Substitutions in a nanobody against the YlxR domain-containing protein from Ruania

The target is the YlxR domain-containing protein from Ruania, and the sequence shown may be one domain of it: MSLSGGPVRTCVGCRVRTSRSSLVRLVTDPASTEAGMVSVVVDPSTSALGRGAWVHPHPDCLDRAITRRAIARALRVPVSAEYSRVVEWFDQNTA
The binder is a nanobody of 123 residues, and the starting design reads: QVQLVESGGGLVQAGGSLRLSCAASGRSFRLLVMAWFRQAPGKEREFVAAVNRDGSTNYADSVKGRFTISRDNAKNTVFLQMNSLKPEDTAVYYCAARASLDVTGSDESRYYWGQGTQVTVSS

The predicted pose of the binder on its target:
């Protein structure tokens, strides 16, 4: 639990509450919903409107978040949601 | 973007075996559902086998007991061991991947695809 005044979020993968600056925000890709298939994307600026899910920027937390359906639940999207763009972002932006 | 490269195809006599490999790019291979599809000349592409992120597998009925899909996350590689091959197995075999909860059989939408490798089984 946070003991300071800074913004705190829960990682949907490991469920640890931590500083928002330590997490990456995931959102629904608004362009993808027009085709009936929902894609999830990273919001690096954290400025996109709508619901967000927060996750540590490493593959273990992303794997848990997808497997537990936690991203779908947080974004209120179908369990069939597609995460390939998130995976690509993680490949390019995390160690 | 995930890049997939198949290998191991070739010509084999009926009753023989082949092992297909698919190398995937990127550091997030373990997050992908990996699958094999095949397409015979003049036919629609059909599902062959899939391996989920947790290692669980699904097979088309036509290959159960003869084919085994497996993955090696350390090497970013998925395999298809094909035993007891029949002329009906002649096709181009495609490696496929997607980042979703599970594979739902023959649904081809949202897969990344390899270029394919030819398997020819002679009688």
């Amino acid at each position: 639990m946070s003991l300071s005044g800074g913004p705190v979020r829960t990682c949907v993968g490991c469920r640890v509450r931590t500083s928002r600056s330590s997490l990456v925000r995931l959102v629904t890709d608004p362009a993808s919903t027009e085709a009936g298939m929902v894609s999830v994307v990273v919001d690096p600026s954290t400025s996109a409107l709508g619901r967000g899910a927060w996750v540590h920027p490493h593959p273990d937390c992303l794997d848990r978040a997808i497997t537990r359906r936690a991203i779908a639940r947080a974004l209120r999207v179908p369990v069939s949601a597609e995460y390939s763009r998130v995976v690509e972002w993680f490949d390019q932006n995390t160690a | 973007q995930v890049q997939l490269v198949e290998s191991g195809g070739g010509l084999v006599q009926a009753g023989g075996s082949l092992r297909l490999s698919c190398a995937a790019s990127g550091r997030s291979f373990r997050l992908l559902v990996m699958a094999w599809f095949r397409q015979a000349p003049g036919k629609e592409r059909e599902f062959v086998a899939a391996v989920n992120r947790d290692g669980s597998t699904n097979y088309a009925d036509s290959v159960k007991g003869r084919f085994t899909i497996s993955r090696d996350n350390a090497k970013n590689t998925v395999f298809l061991q094909m035993n007891s091959l029949k002329p009906e197995d002649t096709a181009v075999y495609y490696c496929a991947a997607r980042a979703s909860l599970d594979v739902t059989g023959s649904d081809e939408s949202r897969y990344y695809w390899g270029q394919g490798t030819q398997v020819t089984v002679s009688s």

Numbers run sequentially along each chain. The target site combines helix and loop. Its helices offer the greasy side chains of P59, L62, I66, V87 and F90, interspersed with the acidic D63, E88 and D91 and the small polar T67 and S84. Its loops add M37, the basic R69, the stretch V79, S80, A81, E82 and Y83, and T94 and A95 near the end of the chain. A binder therefore meets a surface that is partly oily and largely negative, with one positive spot at R69. In the starting design, CDR1 lies over the helices, R53 in CDR2 forms a salt bridge with target D63, and CDR3 runs along the loop around Y83. Both the structures and the verdicts on each variant come from computation, not from experiment, so whether any of these designs really binds is unknown.

What happens when L31, in CDR1 of the starting design, becomes tyrosine (L31Y)? The substitution is predicted to be deleterious, and the starting design remains the parent. In the parent, the L31 side chain rests against target residues L62, D63 and V87. The variant's placement is too uncertain for new contacts to be read. A possible reason is size: the tyrosine ring is bulkier than leucine and may not fit the same space.

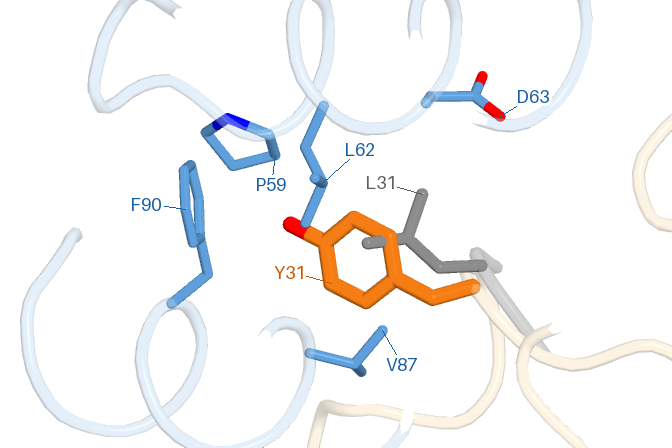
Close-up of L31Y, with the old side chain in gray, the new one in orange and target residues P59, L62, D63, V87 and F90 in blue. These views use one predicted model apiece and draw its polar contacts as dashes; the discussion ignores those that don't recur across predictions.

What if the same CDR1 residue takes a negative charge instead, as L31E? This too is expected to reduce affinity, and the parent is unchanged. Leucine's contacts with L62, D63 and V87 are what is at stake, and again the model settles on no reliable position for the variant. Glutamate swaps an oily side chain for a charged one beside the target's own acidic D63, so repulsion is a plausible cause.

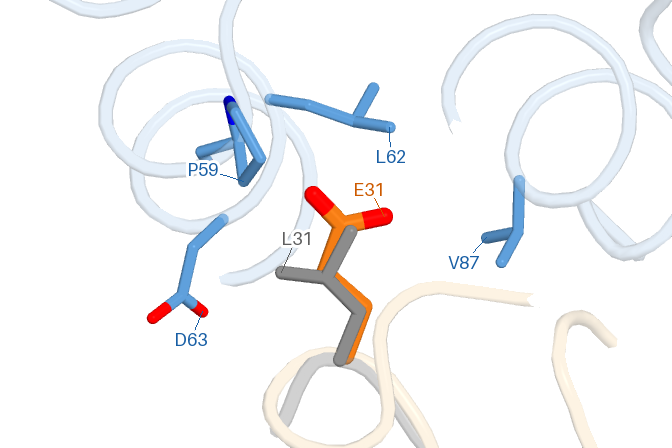
Close-up of L31E, with the variant laid onto the earlier design's pose and target residues P59, L62, D63 and V87 drawn.

And if the side chain at position 31 is simply cut short, as L31A? The variant is predicted to be deleterious, so the parent stays as it is. Alanine is uncharged, like leucine, but much smaller. It probably cannot cover L62, D63 and V87 as leucine does, though the variant has no dependable pose in which to check this.

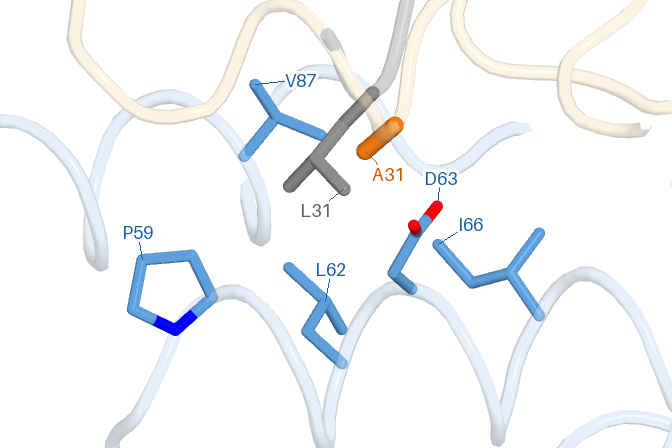
Close-up of L31A, with target residues P59, L62, D63, I66 and V87 drawn.

Turning to the far end of CDR3, what does Y112H do? It is predicted to be beneficial, and the variant carrying it becomes the new parent. The local contact does not explain this. Y112 lies against target S84, whereas H112 only grazes it. The gains appear elsewhere in CDR3, where L101 now reaches I66 and D102 touches S80, both on the target. Perhaps the smaller histidine lets the loop settle better, but the contacts alone cannot prove it.

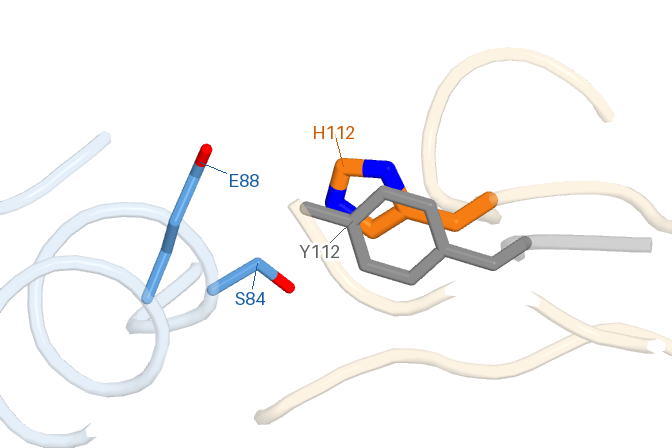
Close-up of Y112H, with target residues S84 and E88 drawn.

With H112 in place, how does the CDR1 substitution L31F fare? It is expected to reduce affinity by a large margin, and the Y112H design remains the parent. L31 still sits against L62, D63 and V87 in this parent, while the phenylalanine variant has no trustworthy placement. Phenylalanine is as oily as leucine, so lost greasiness is not the explanation. As with tyrosine, the bulk of an aromatic ring is a reasonable suspect.

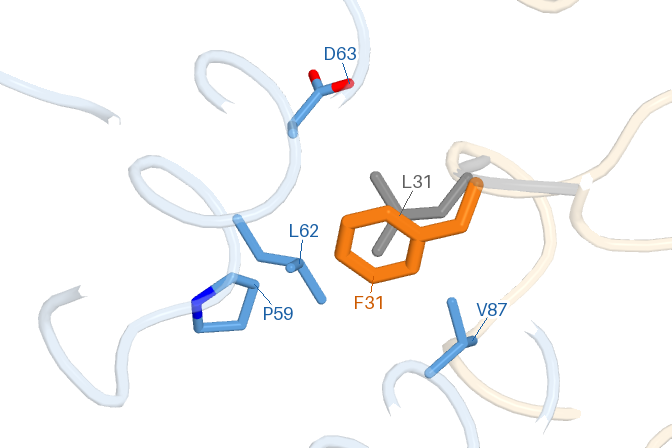
Close-up of L31F in the Y112H parent, with target residues P59, L62, D63 and V87 drawn.

Two positions earlier in CDR1, what follows from F29Y? The substitution is predicted to be beneficial, and it is carried forward, so the parent now holds F29Y/Y112H. F29 has no steady contact with the target. Y29 lies among P59, L62, V87 and F90 and hydrogen-bonds to D91. The whole binder also shifts on the target: R27 gains a salt bridge with D91 and contact with P59, and S28 gains a hydrogen bond to D63. In exchange, the backbone hydrogen bonds from Q1 to E88 and from R27 and S28 to D91 disappear. Tyrosine plausibly suits this spot because its ring is at home among oily residues while its hydroxyl can serve an acidic neighbor.

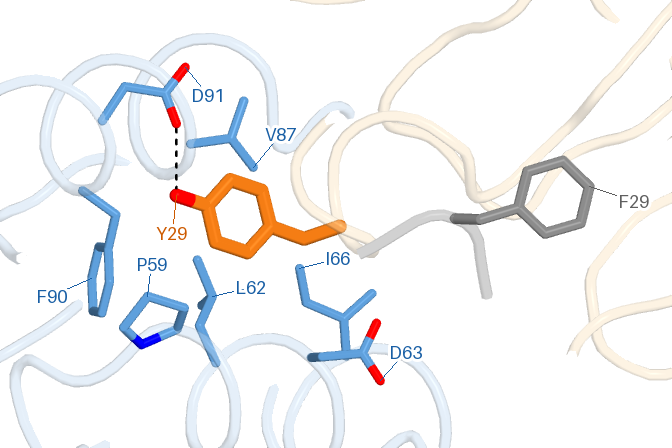
Close-up of F29Y, with the old binder laid onto the new pose and target residues P59, L62, D63, I66, V87, F90 and D91 drawn.

Could a positive charge do the same job at position 29, as Y29R? The variant is predicted to be strongly deleterious, and the parent keeps its tyrosine. Y29 holds the contacts with P59, L62, V87 and F90 and the hydrogen bond to D91, and no confident arrangement emerges for R29. Arginine might be expected to like D91, but it lacks the aromatic ring, which seems to matter more among these oily neighbors.

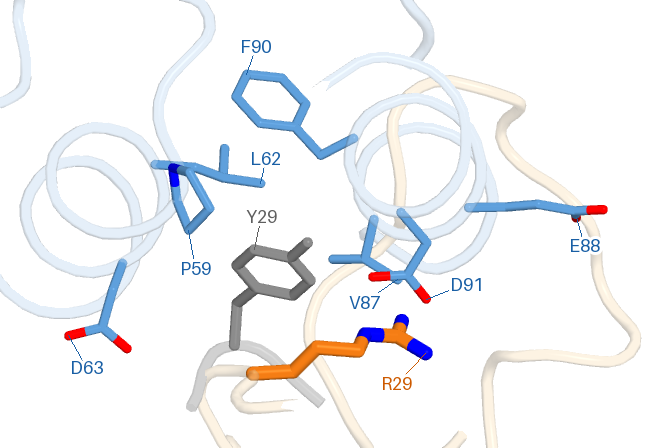
Close-up of Y29R, with the variant laid onto the earlier design's pose and target residues P59, L62, D63, V87, E88, F90 and D91 drawn.

Now that Y29 has changed how the binder sits, what does L31F do on this parent? This time it is expected to enhance affinity, and it is carried forward, giving a parent with F29Y/L31F/Y112H. In the shifted pose neither L31 nor F31 makes a steady contact with the target, so direct contact cannot account for the result. The differences lie elsewhere: the backbone of Y29 gains a hydrogen bond to D63, A99 touches S84, and D102 reaches V79. Why a phenylalanine at 31 should bring these about is unclear. What the pair of L31F results does show is that a substitution's value depends on the parent it is placed in.

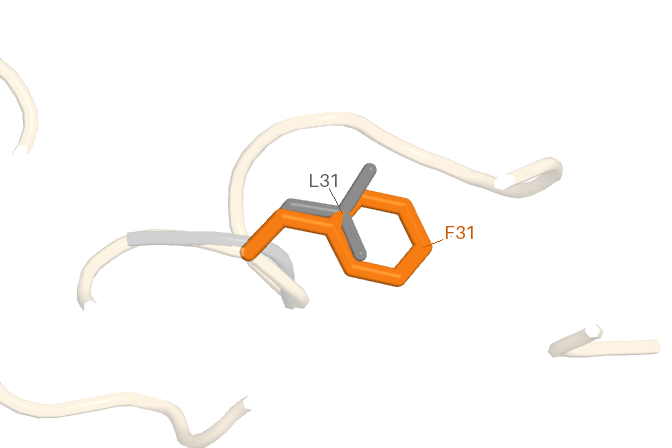
Close-up of L31F in the F29Y/Y112H parent, where no target residue is close enough to be drawn.

In CDR3, what is the effect of L101T? It is predicted to be strongly deleterious, and the parent is unchanged. L101 lies over both I66 and R69 of the target, and T101 keeps only I66. L32 picks up a contact with T67, but the backbone hydrogen bond from Y29 to D63 goes, as do R53's contact with T67 and A99's with S84. Threonine is smaller and more polar than leucine, so it probably covers this patch less well.

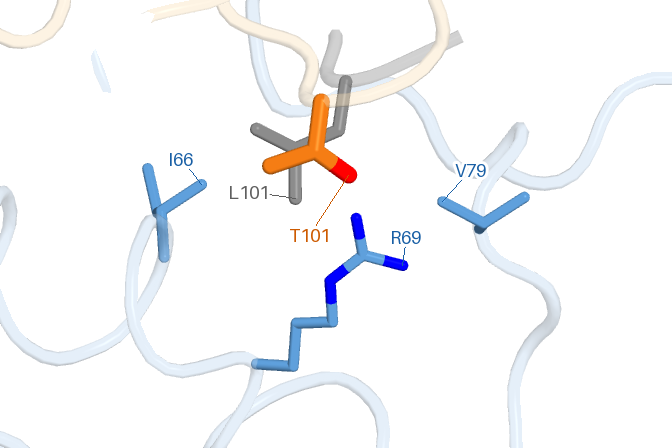
Close-up of L101T, with target residues I66, R69 and V79 drawn.

Back in CDR1, what if R30 gives up its charge, as R30S? The substitution is expected to reduce affinity greatly, and R30 stays in the parent. In this pose R30 forms a salt bridge with D91 and lies against V87. Serine loses the salt bridge and has only a marginal touch on V87. Contacts fade nearby as well, from Y29 to F90, R53 to T67 and A99 to S84. The likeliest reason is the missing positive charge opposite an acidic residue.

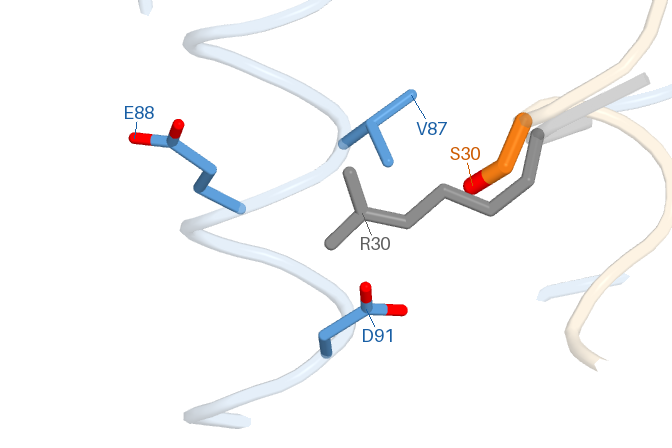
Close-up of R30S, with target residues V87, E88 and D91 drawn.

Can D102, in CDR3, be lengthened while keeping its charge, as D102E? The variant is predicted to be strongly deleterious, and the parent stands. D102 sits against V79 and S80 in the target loop, and the glutamate version has no dependable pose. Since the charge is the same, the extra length of the side chain is the natural suspect.

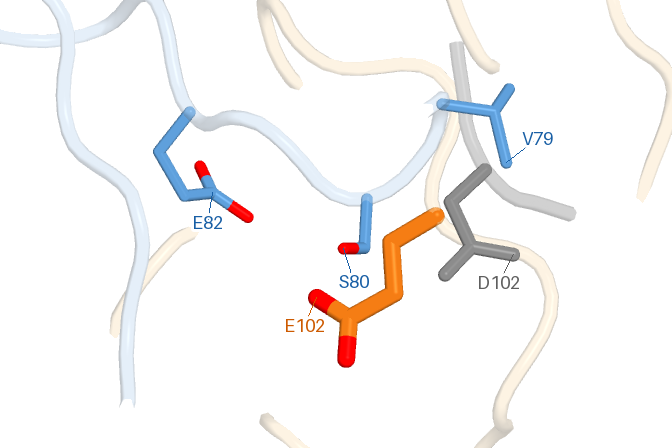
Close-up of D102E, with the variant laid onto the earlier design's pose and target residues V79, S80 and E82 drawn.

What of proline at position 30 in CDR1, as R30P? It is predicted to be strongly deleterious, and the parent does not change. The salt bridge from R30 to D91 and its contact with V87 are again at risk, and the variant cannot be placed with confidence. Like serine, proline brings no positive charge to meet D91, which is enough to suggest why both fail.

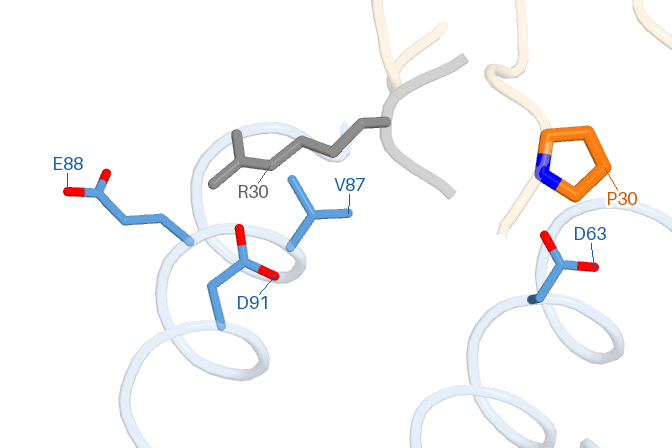
Close-up of R30P, with the variant laid onto the earlier design's pose and target residues D63, V87, E88 and D91 drawn.

How does a larger side chain at A99, in CDR3, behave when the substitution is A99M? It is expected to reduce affinity by a large margin, so the alanine is kept in the parent. A99 shares a backbone-to-backbone hydrogen bond with target Y83 and nestles against Y83, S84 and V87. No reliable pose is found for M99. With the backbone already so near the target, the longer methionine may simply lack room.

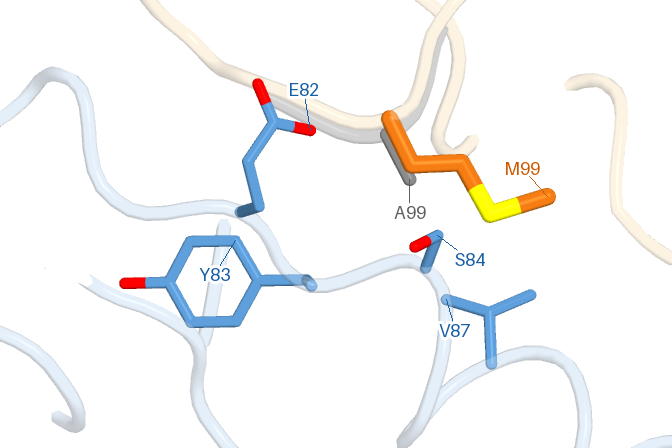
Close-up of A99M, with target residues E82, Y83, S84 and V87 drawn.

In CDR2, what does D54F do? The substitution is predicted to be strongly deleterious, and D54 remains in the parent. D54 forms a salt bridge with R69, the positive spot on the target. F54 still lies against R69, but without a charge to pair with it. R27, away in CDR1, also loses its salt bridge and contact with D91 and its hydrogen bond to the backbone of F90. Contact alone is probably a poor substitute for opposite charge here.

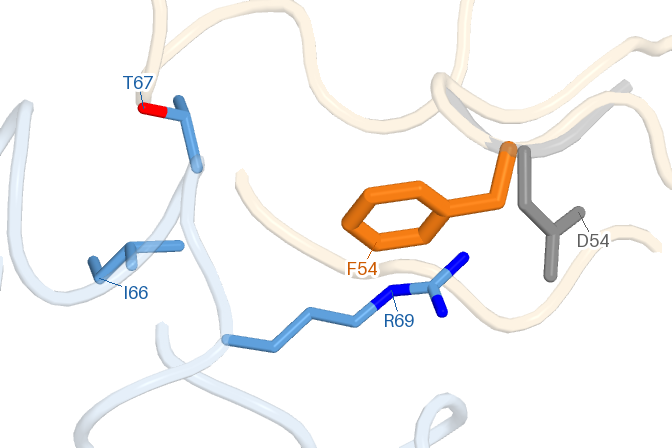
Close-up of D54F, with the old binder laid onto the new pose and target residues I66, T67 and R69 drawn.

Does a branched, oily side chain suit position 99 in CDR3, as A99L? This variant is expected to reduce affinity greatly, and the parent is retained. The same alanine contacts with Y83, S84 and V87, and the same backbone pairing with Y83, are at stake, and the leucine version has no trustworthy placement. Leucine, like methionine, is much bigger than alanine, so crowding is again the simplest inference.

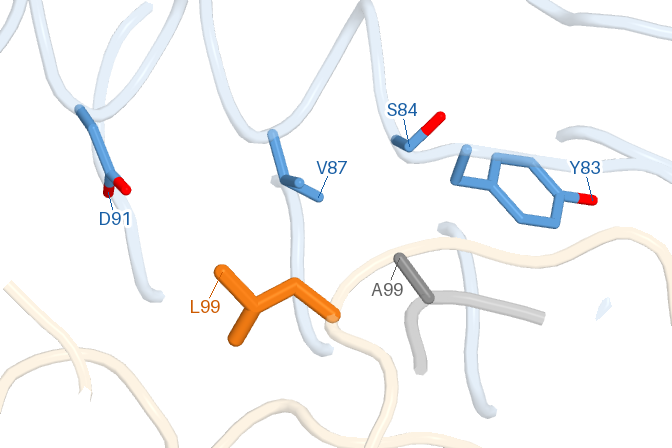
Close-up of A99L, with the variant laid onto the earlier design's pose and target residues Y83, S84, V87 and D91 drawn.

Next to it in CDR3, what happens with R98L? The variant is predicted to be strongly deleterious, and the parent keeps R98. That arginine forms a salt bridge with E82 in the target loop. Leucine has no charge to offer E82, which probably contributes, although the variant's uncertain pose hides the details.

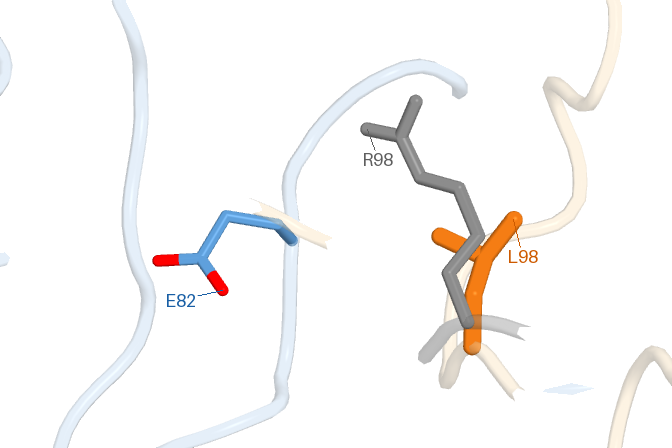
Close-up of R98L, with target residue E82 drawn.

And what does proline do at position 102 in CDR3, as D102P? It is predicted to be strongly deleterious, and the parent is unchanged. D102's contacts with V79 and S80 are the ones in question, and no dependable pose replaces them. Proline is uncharged and differs in shape from aspartate, so it may fit this loop poorly, just as the longer glutamate seems to.

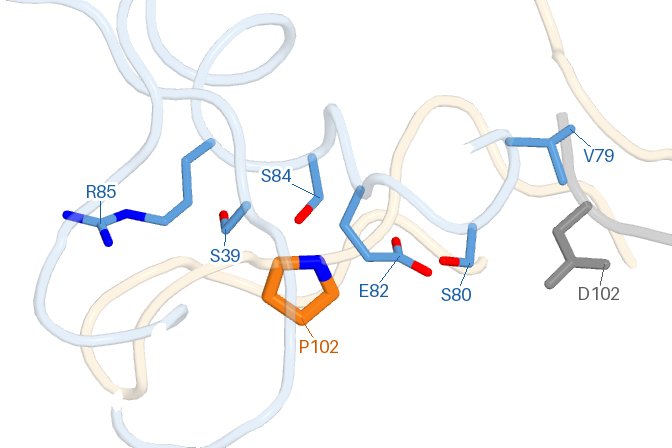
Close-up of D102P, with the variant laid onto the earlier design's pose and target residues S39, V79, S80, E82, S84 and R85 drawn.

The best design overall is therefore the parent carrying F29Y/L31F/Y112H, which is predicted to be far better than the starting design: QVQLVESGGGLVQAGGSLRLSCAASGRSYRFLVMAWFRQAPGKEREFVAAVNRDGSTNYADSVKGRFTISRDNAKNTVFLQMNSLKPEDTAVYYCAARASLDVTGSDESRYHWGQGTQVTVSS

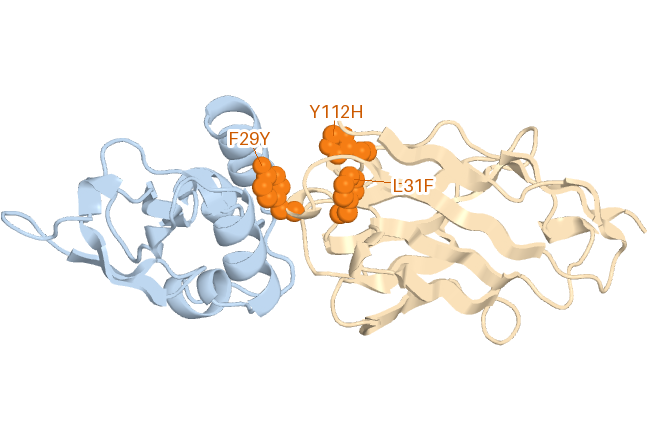
The whole final complex, with the target in pale blue, the binder in pale orange and the side chains that differ from the start shown as orange spheres.

What does this target want from a binder? The predictions favor a CDR1 that brings an aromatic ring with a hydroxyl to position 29, where tyrosine meets P59, L62, V87 and F90 as well as D91. Phenylalanine there does less well, and arginine far worse. They favor positive charge where the target is acidic: R30 opposite D91 and R98 opposite E82, with no uncharged replacement tolerated among those tried. R27 and R53 also form salt bridges, with D91 and D63, but neither was varied, so their importance is only suggested. At the target's one basic spot, R69, the preference reverses, and D54 in CDR2 should keep its negative charge.

CDR3 asks for closely fitted side chains. Position 99 should stay small, since alanine sits tight against Y83, S84 and V87, and both larger residues are predicted to be strongly deleterious. Position 101 favors oily leucine over threonine to cover I66 and R69. Position 102 favors aspartate itself, as neither a longer acid nor proline replaces it against V79 and S80. Histidine is favored over tyrosine at 112, for reasons the contacts leave open.

Position 31 calls for the most care. Before the binder shifts, leucine is preferred to tyrosine, glutamate, alanine and phenylalanine; once Y29 is in place, phenylalanine is preferred to leucine. The things to avoid, then, are removing charges that face an opposite charge, adding bulk where the backbone already lies close to the target, and assuming that a verdict reached in one parent will hold in the next.